# Mutating a minibinder against a peptidase

The target is a peptidase from Eubacteriales.

Target sequence: MDKTLLIGFKGKNNASKMLVEHISSEHVLITNSYEGLKRDIDAISSGCYRVFLFGIDKKLASSVRIEKYAQKDGEKICSVLDLNKISENLKKAGIETHISEKPTAYFCNEAYWHLLRKYSGRAVLIHIPTIKHMNETLSNKMKLALTGGPED

Starting binder: MTKEKKEELAKLIREQLKIIKAKEEATEKEYEKVQKKFGIKMPGGSGISDKMDPNVIKLMEMLEVQMLEFMGMESVLEDALDELEKELK

Predicted starting complex, target first:
């Protein structure tokens, strides 16, 4: 069984947390601090096959954005996952999707960079809307597109 | 709850949304100001660096947490307002 690890950010009203909780009971939530998210990522078992990290972007409404790489201190690390296949699966589920070739920022970039290092590129950051737009319909489509999420 | 009380609640929520949105915008501007003044320019974006002063990093972190909190409050209040306005129709 190929295991996909889902990671969201802690936060009472954070859509990334709500999404990973919706998809699977087996997920990881990381801390909203630079030292804390690194500690949380370092503590994850490395027994998973690939990692999906979700972050919120207030400018998104009914679409998601797949991030190609993270950048830190001039170093760029690209995902080695088949991003076109991931995008195709999301589009087949009816989700407007775009792959970004621009760097991301904030806690999302930091977490993505650490995950790409830890899992030898077998991670991807997907930006999603805030809870205003992240309704049950979109959450169900996300679950379907990501192969129904990890099994308990 | 009567229609009049529902309308009064909607008005109060709109007032709170104005305050929260203003705070979110102010926090975002302060983050950008700190990053421009004390950040290290990096190709293709913004972020932190291990070379930055730890106190600048802590300030940027706190501002980012504040932005996330205001965004969450905004979303919850907007959802509550939408629900309330549906009930008033």
């Amino acid at each position: 069984m190929d295991k996909t690890l889902l990671i969201g950010f802690k936060g009472k009203n954070n859509a990334s947390k709500m999404l990973v909780e919706h998809i699977s009971s087996e997920h990881v939530l990381i801390t909203n601090s630079y030292e804390g998210l690194k500690r949380d990522i370092d503590a994850i078992s490395s027994g998973c096959y690939r990692v999906f990290l979700f972050g919120i972007d207030k400018k998104l409404a009914s679409s998601v954005r797949i991030e190609k790489y993270a950048q830190k201190d001039g170093e760029k690390i690209c995902s080695v996952l088949d991003l076109n296949k991931i995008s195709e699966n999301l589009k087949k589920a009816g989700i407007e999707t775009h792959i970004s070739e621009k760097p991301t920022a904030y806690f999302c970039n930091e977490a993505y960079w650490h995950l790409l290092r830890k899992y030898s590129g077998r991670a991807v950051l997907i930006h999603i809307p805030t809870i205003k737009h992240m309704n049950e319909t979109l959450s169900n489509k996300m679950k379907l597109a990501l192969t129904g999420g990890p099994e308990d | 709850m009567t229609k009049e009380k529902k309308e009064e609640l909607a008005k109060l929520i709109r007032e709170q949304l104005k305050i929260i949105k203003a705070k979110e915008e102010a926090t975002e501007k302060e983050y950008e100001k700190v990053q421009k003044k004390f950040g290290i320019k990096m190709p293709g974006g913004s972020g932190i660096s291990d070379k930055m002063d730890p106190n600048v990093i802590k300030l940027m972190e706190m501002l980012e947490v504040q932005m996330l909190e205001f965004m969450g409050m905004e979303s919850v209040l907007e959802d509550a307002l939408d629900e309330l306005e549906k009930e008033l129709k």

All structures and binding outcomes here are computed predictions, untested by experiment.

## Step 1

Binder loop residue Ile48 rests against target Tyr34, and Ser49 hydrogen-bonds to target Asp73. Is Ile48Val/Ser49Met an improvement or a regression in predicted binding?

A large regression. No reliable complex emerges. Both loop contacts may matter, but their roles cannot be separated.

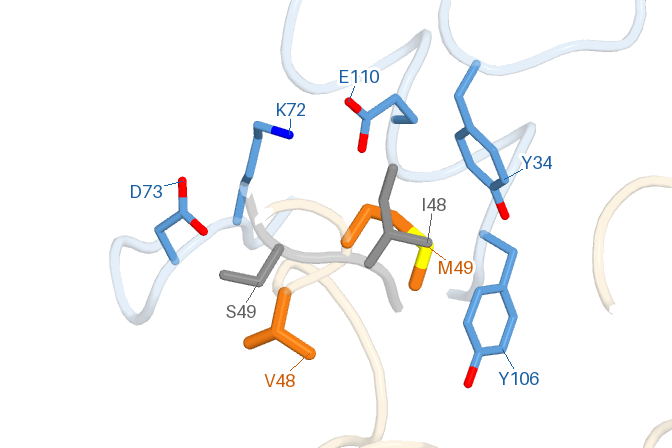
Ile48Val/Ser49Met near target Tyr34 and Asp73, with old side chains gray, new ones orange and target residues blue. Only one of the repeated predictions is pictured each time, with dashes for its possible hydrogen bonds; only those that persist from model to model count as bonds in the text.

## Step 2

On the binder's second helix, Glu64 hydrogen-bonds to target Tyr34 and Phe107 and touches Tyr106, while Asp79 has no steady partner. Does Glu64Trp/Asp79Ile make a stronger, weaker or unchanged binder?

Stronger, as predicted here, and both mutations carry forward. Trp64 lies against target Tyr106 and Phe107, Ile79 reaches target Ile131 and Lys132, and the binder loop gains hydrogen bonds. Added nonpolar contact plausibly helps.

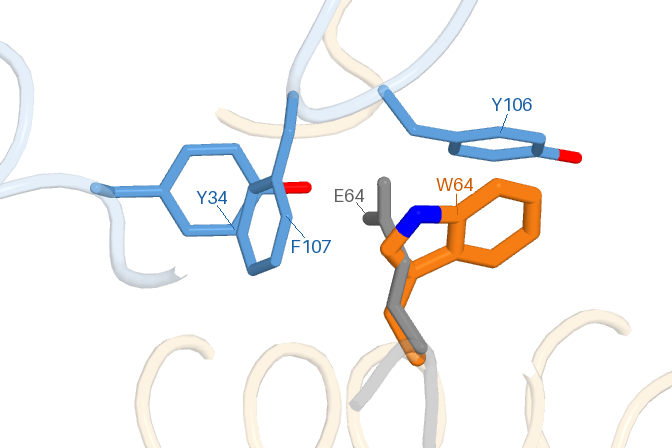
Glu64Trp beside target Tyr34, Tyr106 and Phe107.

## Step 3

Binder Gly45 makes backbone hydrogen bonds with target Gln71 and Tyr106, Trp64 meets target Tyr106 and Phe107, and Asp82 grazes target Lys132. Does Gly45Asp/Trp64Asp/Asp82Gln retain less affinity than the best design so far?

Yes, it is predicted to retain less. Asp64 hydrogen-bonds to target Tyr34, but Asp45 and Gln82 lack steady contacts. Losing the loop's backbone bonds may contribute.

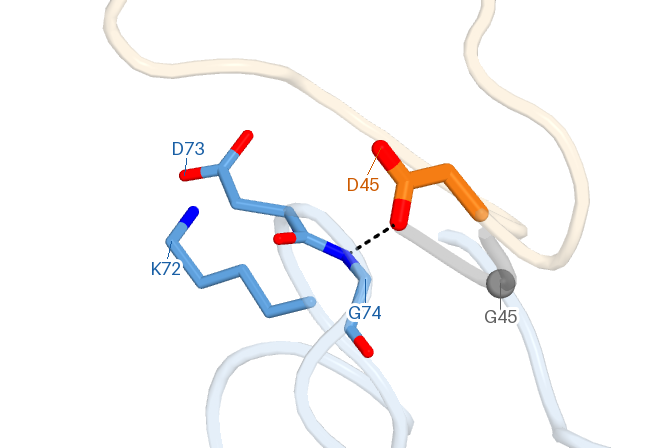
Gly45Asp near target Lys72, Asp73 and Gly74, with the old binder overlaid on the new pose.

## Step 4

Tyr31, on the binder's first helix, leans on target Tyr106, and Gly72, on the second, brushes target Asn13. What is the verdict on Tyr31Leu/Gly72Ala?

Beneficial in the model, so both are kept. Leu31 only grazes Tyr106, and Ala72 skims target Lys12 and Asn13. Binder Gln35 and Met42 now engage Tyr106, perhaps because the smaller leucine leaves room.

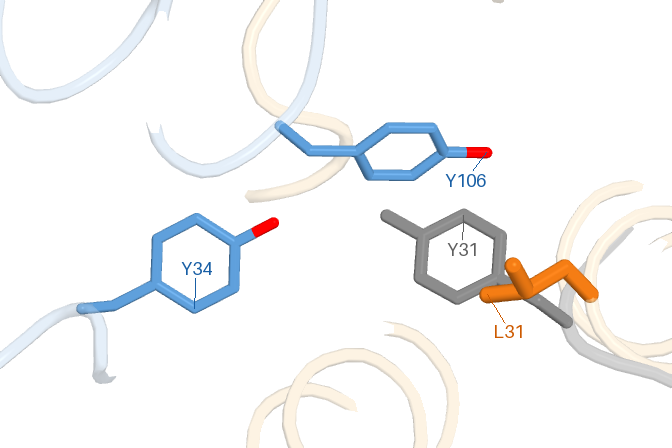
Tyr31Leu beside target Tyr34 and Tyr106.

## Step 5

Binder Ser46 hydrogen-bonds to target Tyr34, Asn109 and Glu110. Val65 and Leu68 cover target Phe107, with Leu68 also meeting target Asn32. Would Ser46Ile/Val65Lys/Leu68Asp loosen the binder's hold?

Yes, the predicted hold drops sharply, with no dependable pose. Burying charges against a phenyl ring is probably costly, and isoleucine lacks serine's hydroxyl.

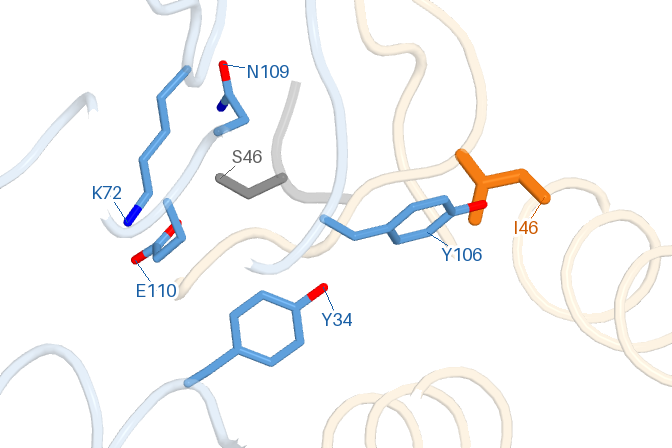
Ser46Ile laid onto the earlier pose, near target Tyr34, Asn109 and Glu110.

## Step 6

Binder Asp50 lightly touches target Lys72, as binder Ala72 does target Lys12 and Asn13. Would Asp50Glu/Ala72Thr hurt binding?

Yes, it is predicted to hurt. Glu50 has no steady partner, and Thr72 keeps the same faint contacts. These small differences do not explain the loss.

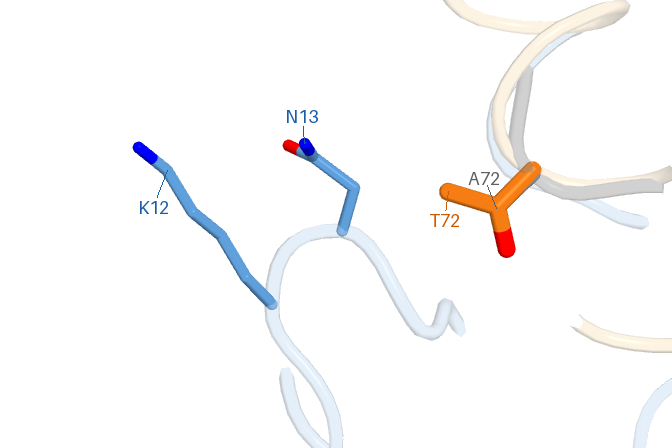
Ala72Thr beside target Lys12 and Asn13.

## Step 7

Binder Ile48 contacts target Tyr34 and Glu110. Binder Glu61 nestles against target Ser33, Tyr34 and Phe107, hydrogen-bonding to Tyr34's backbone. Does Ile48Val/Glu61Met improve predicted binding or set it back?

It sets it far back, and the binder cannot be placed reliably. Methionine cannot replace glutamate's hydrogen bond, though the shorter valine may also contribute.

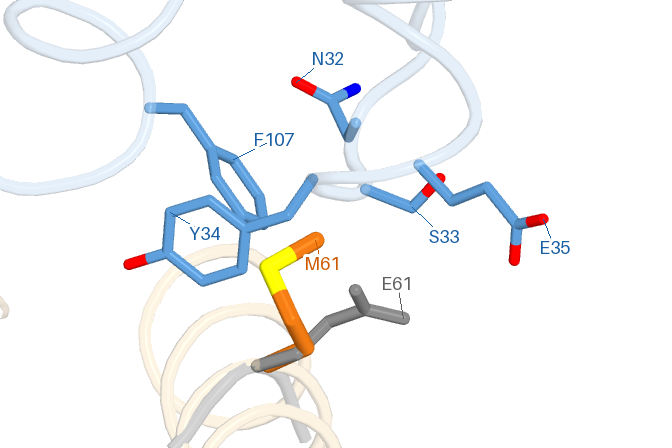
Glu61Met laid onto the earlier pose, near target Ser33, Tyr34 and Phe107.

## Step 8

Binder Glu61 bonds to target Tyr34's backbone and, like Leu68, touches target Phe107. Where does Glu61Gln/Leu68Asp belong: stronger, weaker or unchanged?

Much weaker, by prediction. Gln61 touches only Tyr34 and loses the backbone bond, while Asp68 sits against Phe107. The lost bond and the charge beside the ring could each be responsible.

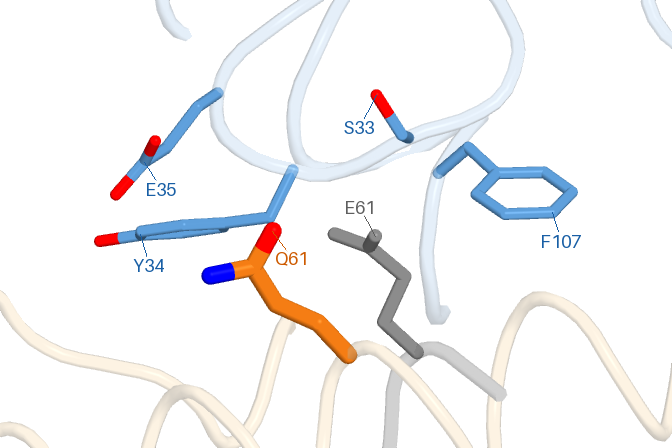
Glu61Gln beside target Ser33, Tyr34 and Phe107.

## Step 9

Binder Gly45 pairs with the backbone of target Thr104 and Tyr106, and Met71 lies across target Ile56 and Lys58. Does Gly45Thr/Met71Asn give up affinity?

Yes, computed affinity falls. Thr45 preserves the backbone bonds, but Asn71 touches only Lys58, and binder Glu61 and Leu68 lose contacts. A polar residue at 71 may unsettle the helix's fit.

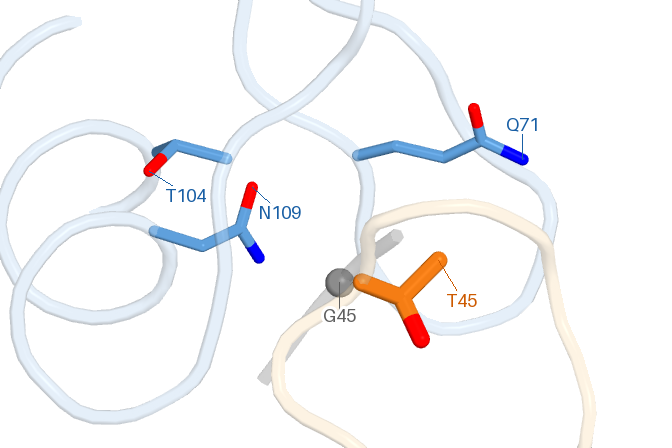
Gly45Thr near target Gln71, Thr104 and Asn109.

## Step 10

In the binder loop, Met42 touches target Tyr106, and Gly45 bonds to the backbone there and at target Thr104. Does Met42Phe/Gly45Tyr reduce the hold?

No, the modelled hold is about the same, and the pair is not adopted. Phe42 meets target Gly74, and Tyr45 meets target Gln71 and Lys72. These contacts may offset the loop's lost hydrogen bonds.

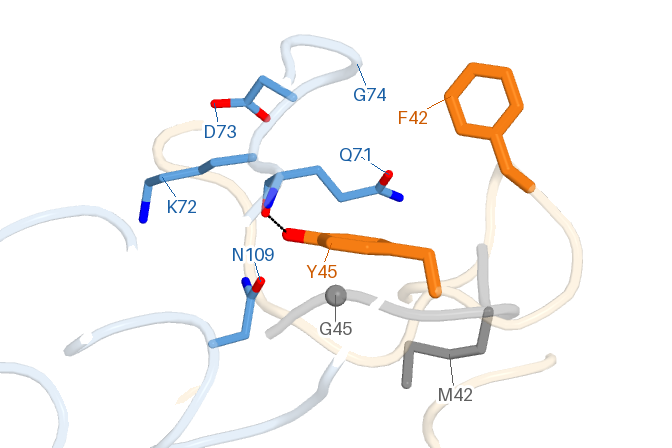
Met42Phe/Gly45Tyr near target Gln71, Lys72 and Gly74, with the old binder overlaid on the new pose.

## Step 11

Binder Trp64 rests on target Tyr106 and Phe107, Met71 rests on target Ile56 and Lys58, and Ala80 has no steady partner. What is the verdict on Trp64Glu/Met71Ile/Ala80Glu?

Predicted to be beneficial, and all three carry forward. Glu64 keeps the aromatic contacts and restores hydrogen bonds to target Tyr34 and Phe107's backbone. Ile71 touches Lys58, while Glu80 stays unengaged. Glutamate may suit position 64 by combining packing with hydrogen bonding, hinting that step 2 owes its gain to Ile79, though neither mutation is tested alone.

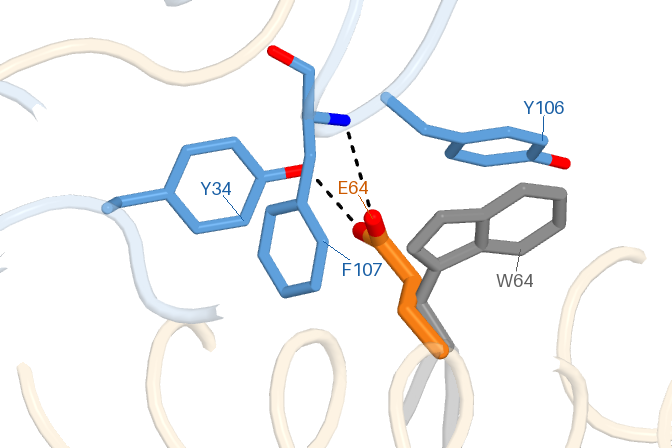
Trp64Glu beside target Tyr34, Tyr106 and Phe107.

## Step 12

On the binder's second helix, Met60 contacts target Tyr106, and Leu68 fits against target Asn32, Ile56 and Phe107. Would Met60Gln/Leu68Phe harm how the binder sticks?

Yes, harm is expected. Gln60 only brushes target Tyr34 and Tyr106, and Phe68 retains just Ile56. Shape seems to matter as well as nonpolar character.

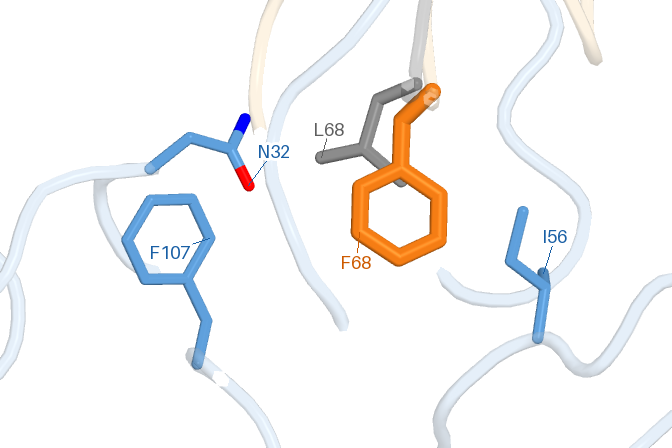
Leu68Phe beside target Asn32, Ile56 and Phe107.

## Step 13

Binder Gln35 hydrogen-bonds to target Tyr106, and Glu61 to target Tyr34's backbone. Is Gln35Lys/Glu61Lys an advance or a regression?

A large predicted regression, leaving no trustworthy pose. Lysine's side chain cannot accept a hydrogen bond, which probably matters at 61, although either mutation could contribute.

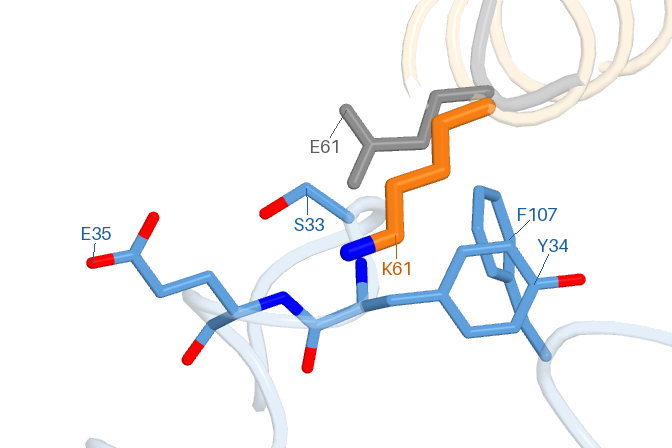
Glu61Lys laid onto the earlier pose, near target Ser33, Tyr34 and Glu35.

## Step 14

Binder Glu64 engages target Tyr34, Tyr106 and Phe107, Ala72 skims target Lys12 and Asn13, and Ile79 meets target Ile131 and Lys132. Is Glu64Ala/Ala72Gly/Ile79Asp stronger, weaker or no different?

Far weaker in the model. Ala64 keeps only Phe107, Gly72 grazes Asn13, and Asp79 disengages. Lost packing and hydrogen bonds likely add up, and glycine may loosen the helix.

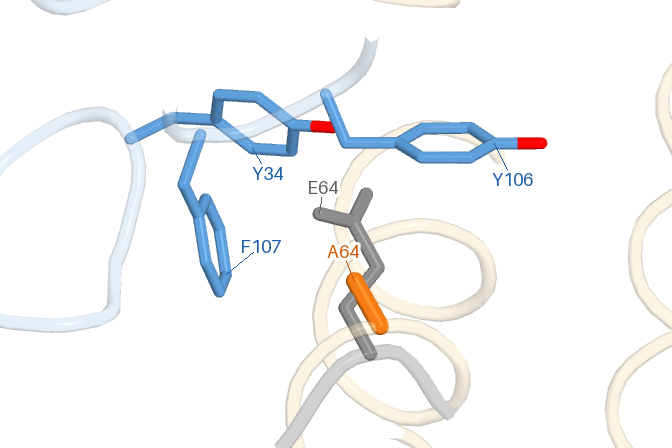
Glu64Ala beside target Tyr34, Tyr106 and Phe107.

## Step 15

Binder Glu28 forms a salt bridge with target Lys58, while Glu64 and Leu68 both contact target Phe107. Is Glu28Thr/Glu64Met/Leu68Lys left with less affinity?

Yes, far less is predicted, and no credible complex forms. Removing both carboxylates and putting a charge in leucine's largely nonpolar site are plausible causes.

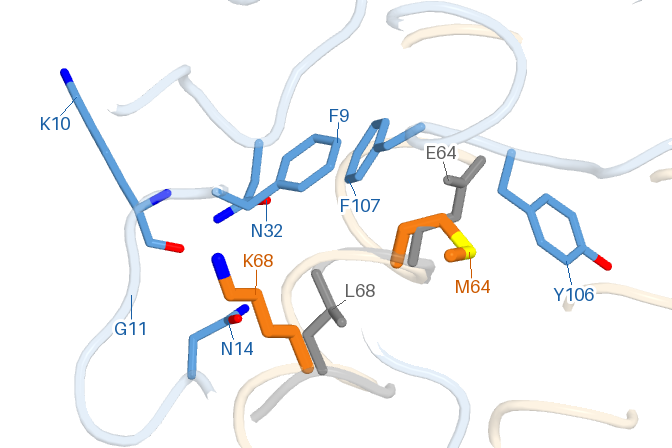
Glu64Met/Leu68Lys laid onto the earlier pose, near target Asn32, Tyr106 and Phe107.

## Step 16

Binder Met42 and Met60 both lie against target Tyr106, and Met42 also reaches target Ala105. Does Met42Gly/Met60Ala weaken the grip?

Yes, the computed grip weakens. Neither replacement keeps a steady contact, and binder Pro43 leaves target Pro103 and Thr104. Such small residues probably cannot span the gap.

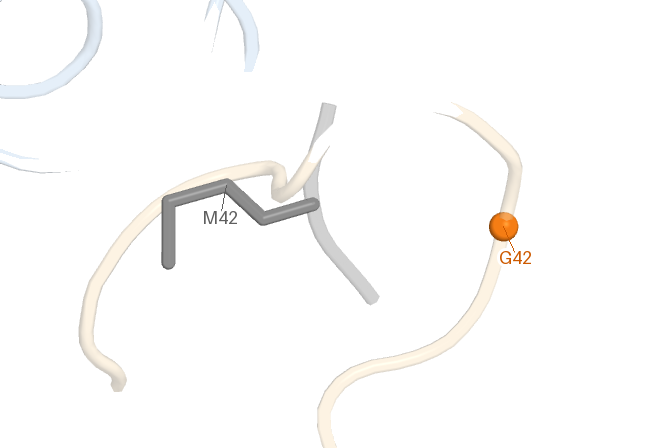
Met42Gly, with the old binder overlaid on the new pose and no target residue close enough to draw.

## Step 17

Binder Leu31 touches target Tyr106, Met67 grazes target Lys58, and Leu68 meets target Asn32, Ile56 and Phe107. How should Leu31Ile/Met67Gln/Leu68Ser be judged?

Strongly detrimental, by prediction. Ile31 still touches Tyr106, but Gln67 and Ser68 lose steady contact. Emptying leucine's site is the likeliest cause.

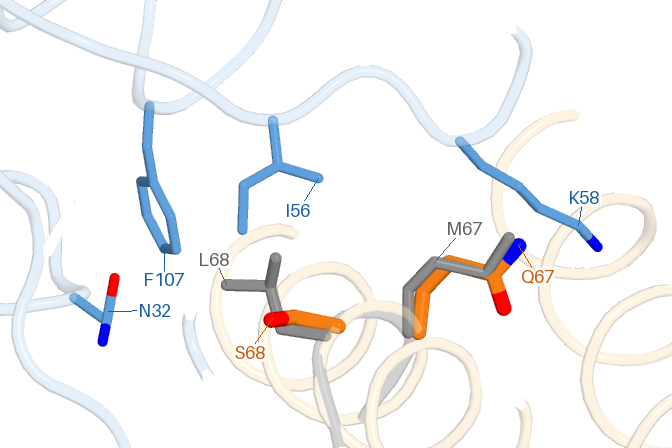
Met67Gln/Leu68Ser near target Asn32, Ile56, Lys58 and Phe107.

## Step 18

Binder Pro43 lies along target Pro103, Thr104 and Ala105, and Leu68 against target Asn32, Ile56 and Phe107. Would Pro43Lys/Leu68His hurt binding?

Yes, it is expected to. Lys43 finds no steady partner, and His68 merely brushes Phe107. Both positions appear to lose a close nonpolar fit.

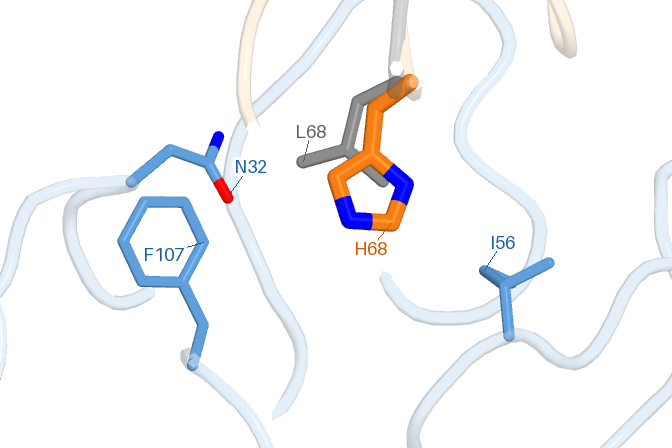
Leu68His beside target Asn32, Ile56 and Phe107.

## What the predictions favor

The best design comes from step 11 and is predicted to bind far better than the start. It carries Tyr31Leu/Met71Ile/Gly72Ala/Asp79Ile/Ala80Glu, with position 64 back at glutamate.

Final binder: MTKEKKEELAKLIREQLKIIKAKEEATEKELEKVQKKFGIKMPGGSGISDKMDPNVIKLMEMLEVQMLEFIAMESVLEIELDELEKELK

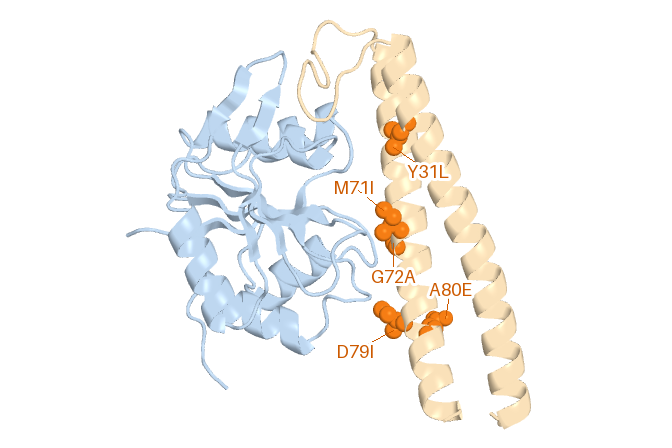
The final complex, with the target pale blue, the binder pale orange and side chains that differ from the start as orange spheres.

The predictions favor a binder built around target Tyr34, Tyr106 and Phe107. Glutamates at binder positions 61 and 64 supply both packing and hydrogen bonds, while Val65 and Leu68 cover Phe107. Binder Leu31, Gln35, Met42 and Met60 surround Tyr106, and Pro43 and Ile48 add nonpolar contacts from the loop.

Farther out, the favored design pairs binder Glu24 and Glu28 with target Lys58, and Glu78 with target Lys132. Nonpolar binder residues at 71 and 79 lie against those same lysines.

Because the mutations come in groups, warnings about single positions are inferences. Every variant replacing binder Ile48, Glu61 or Leu68 fares worse in the predictions. These argue especially against a charged or small polar residue at 68, removing the carboxylate at 61, and trimming away the methionines beside target Tyr106.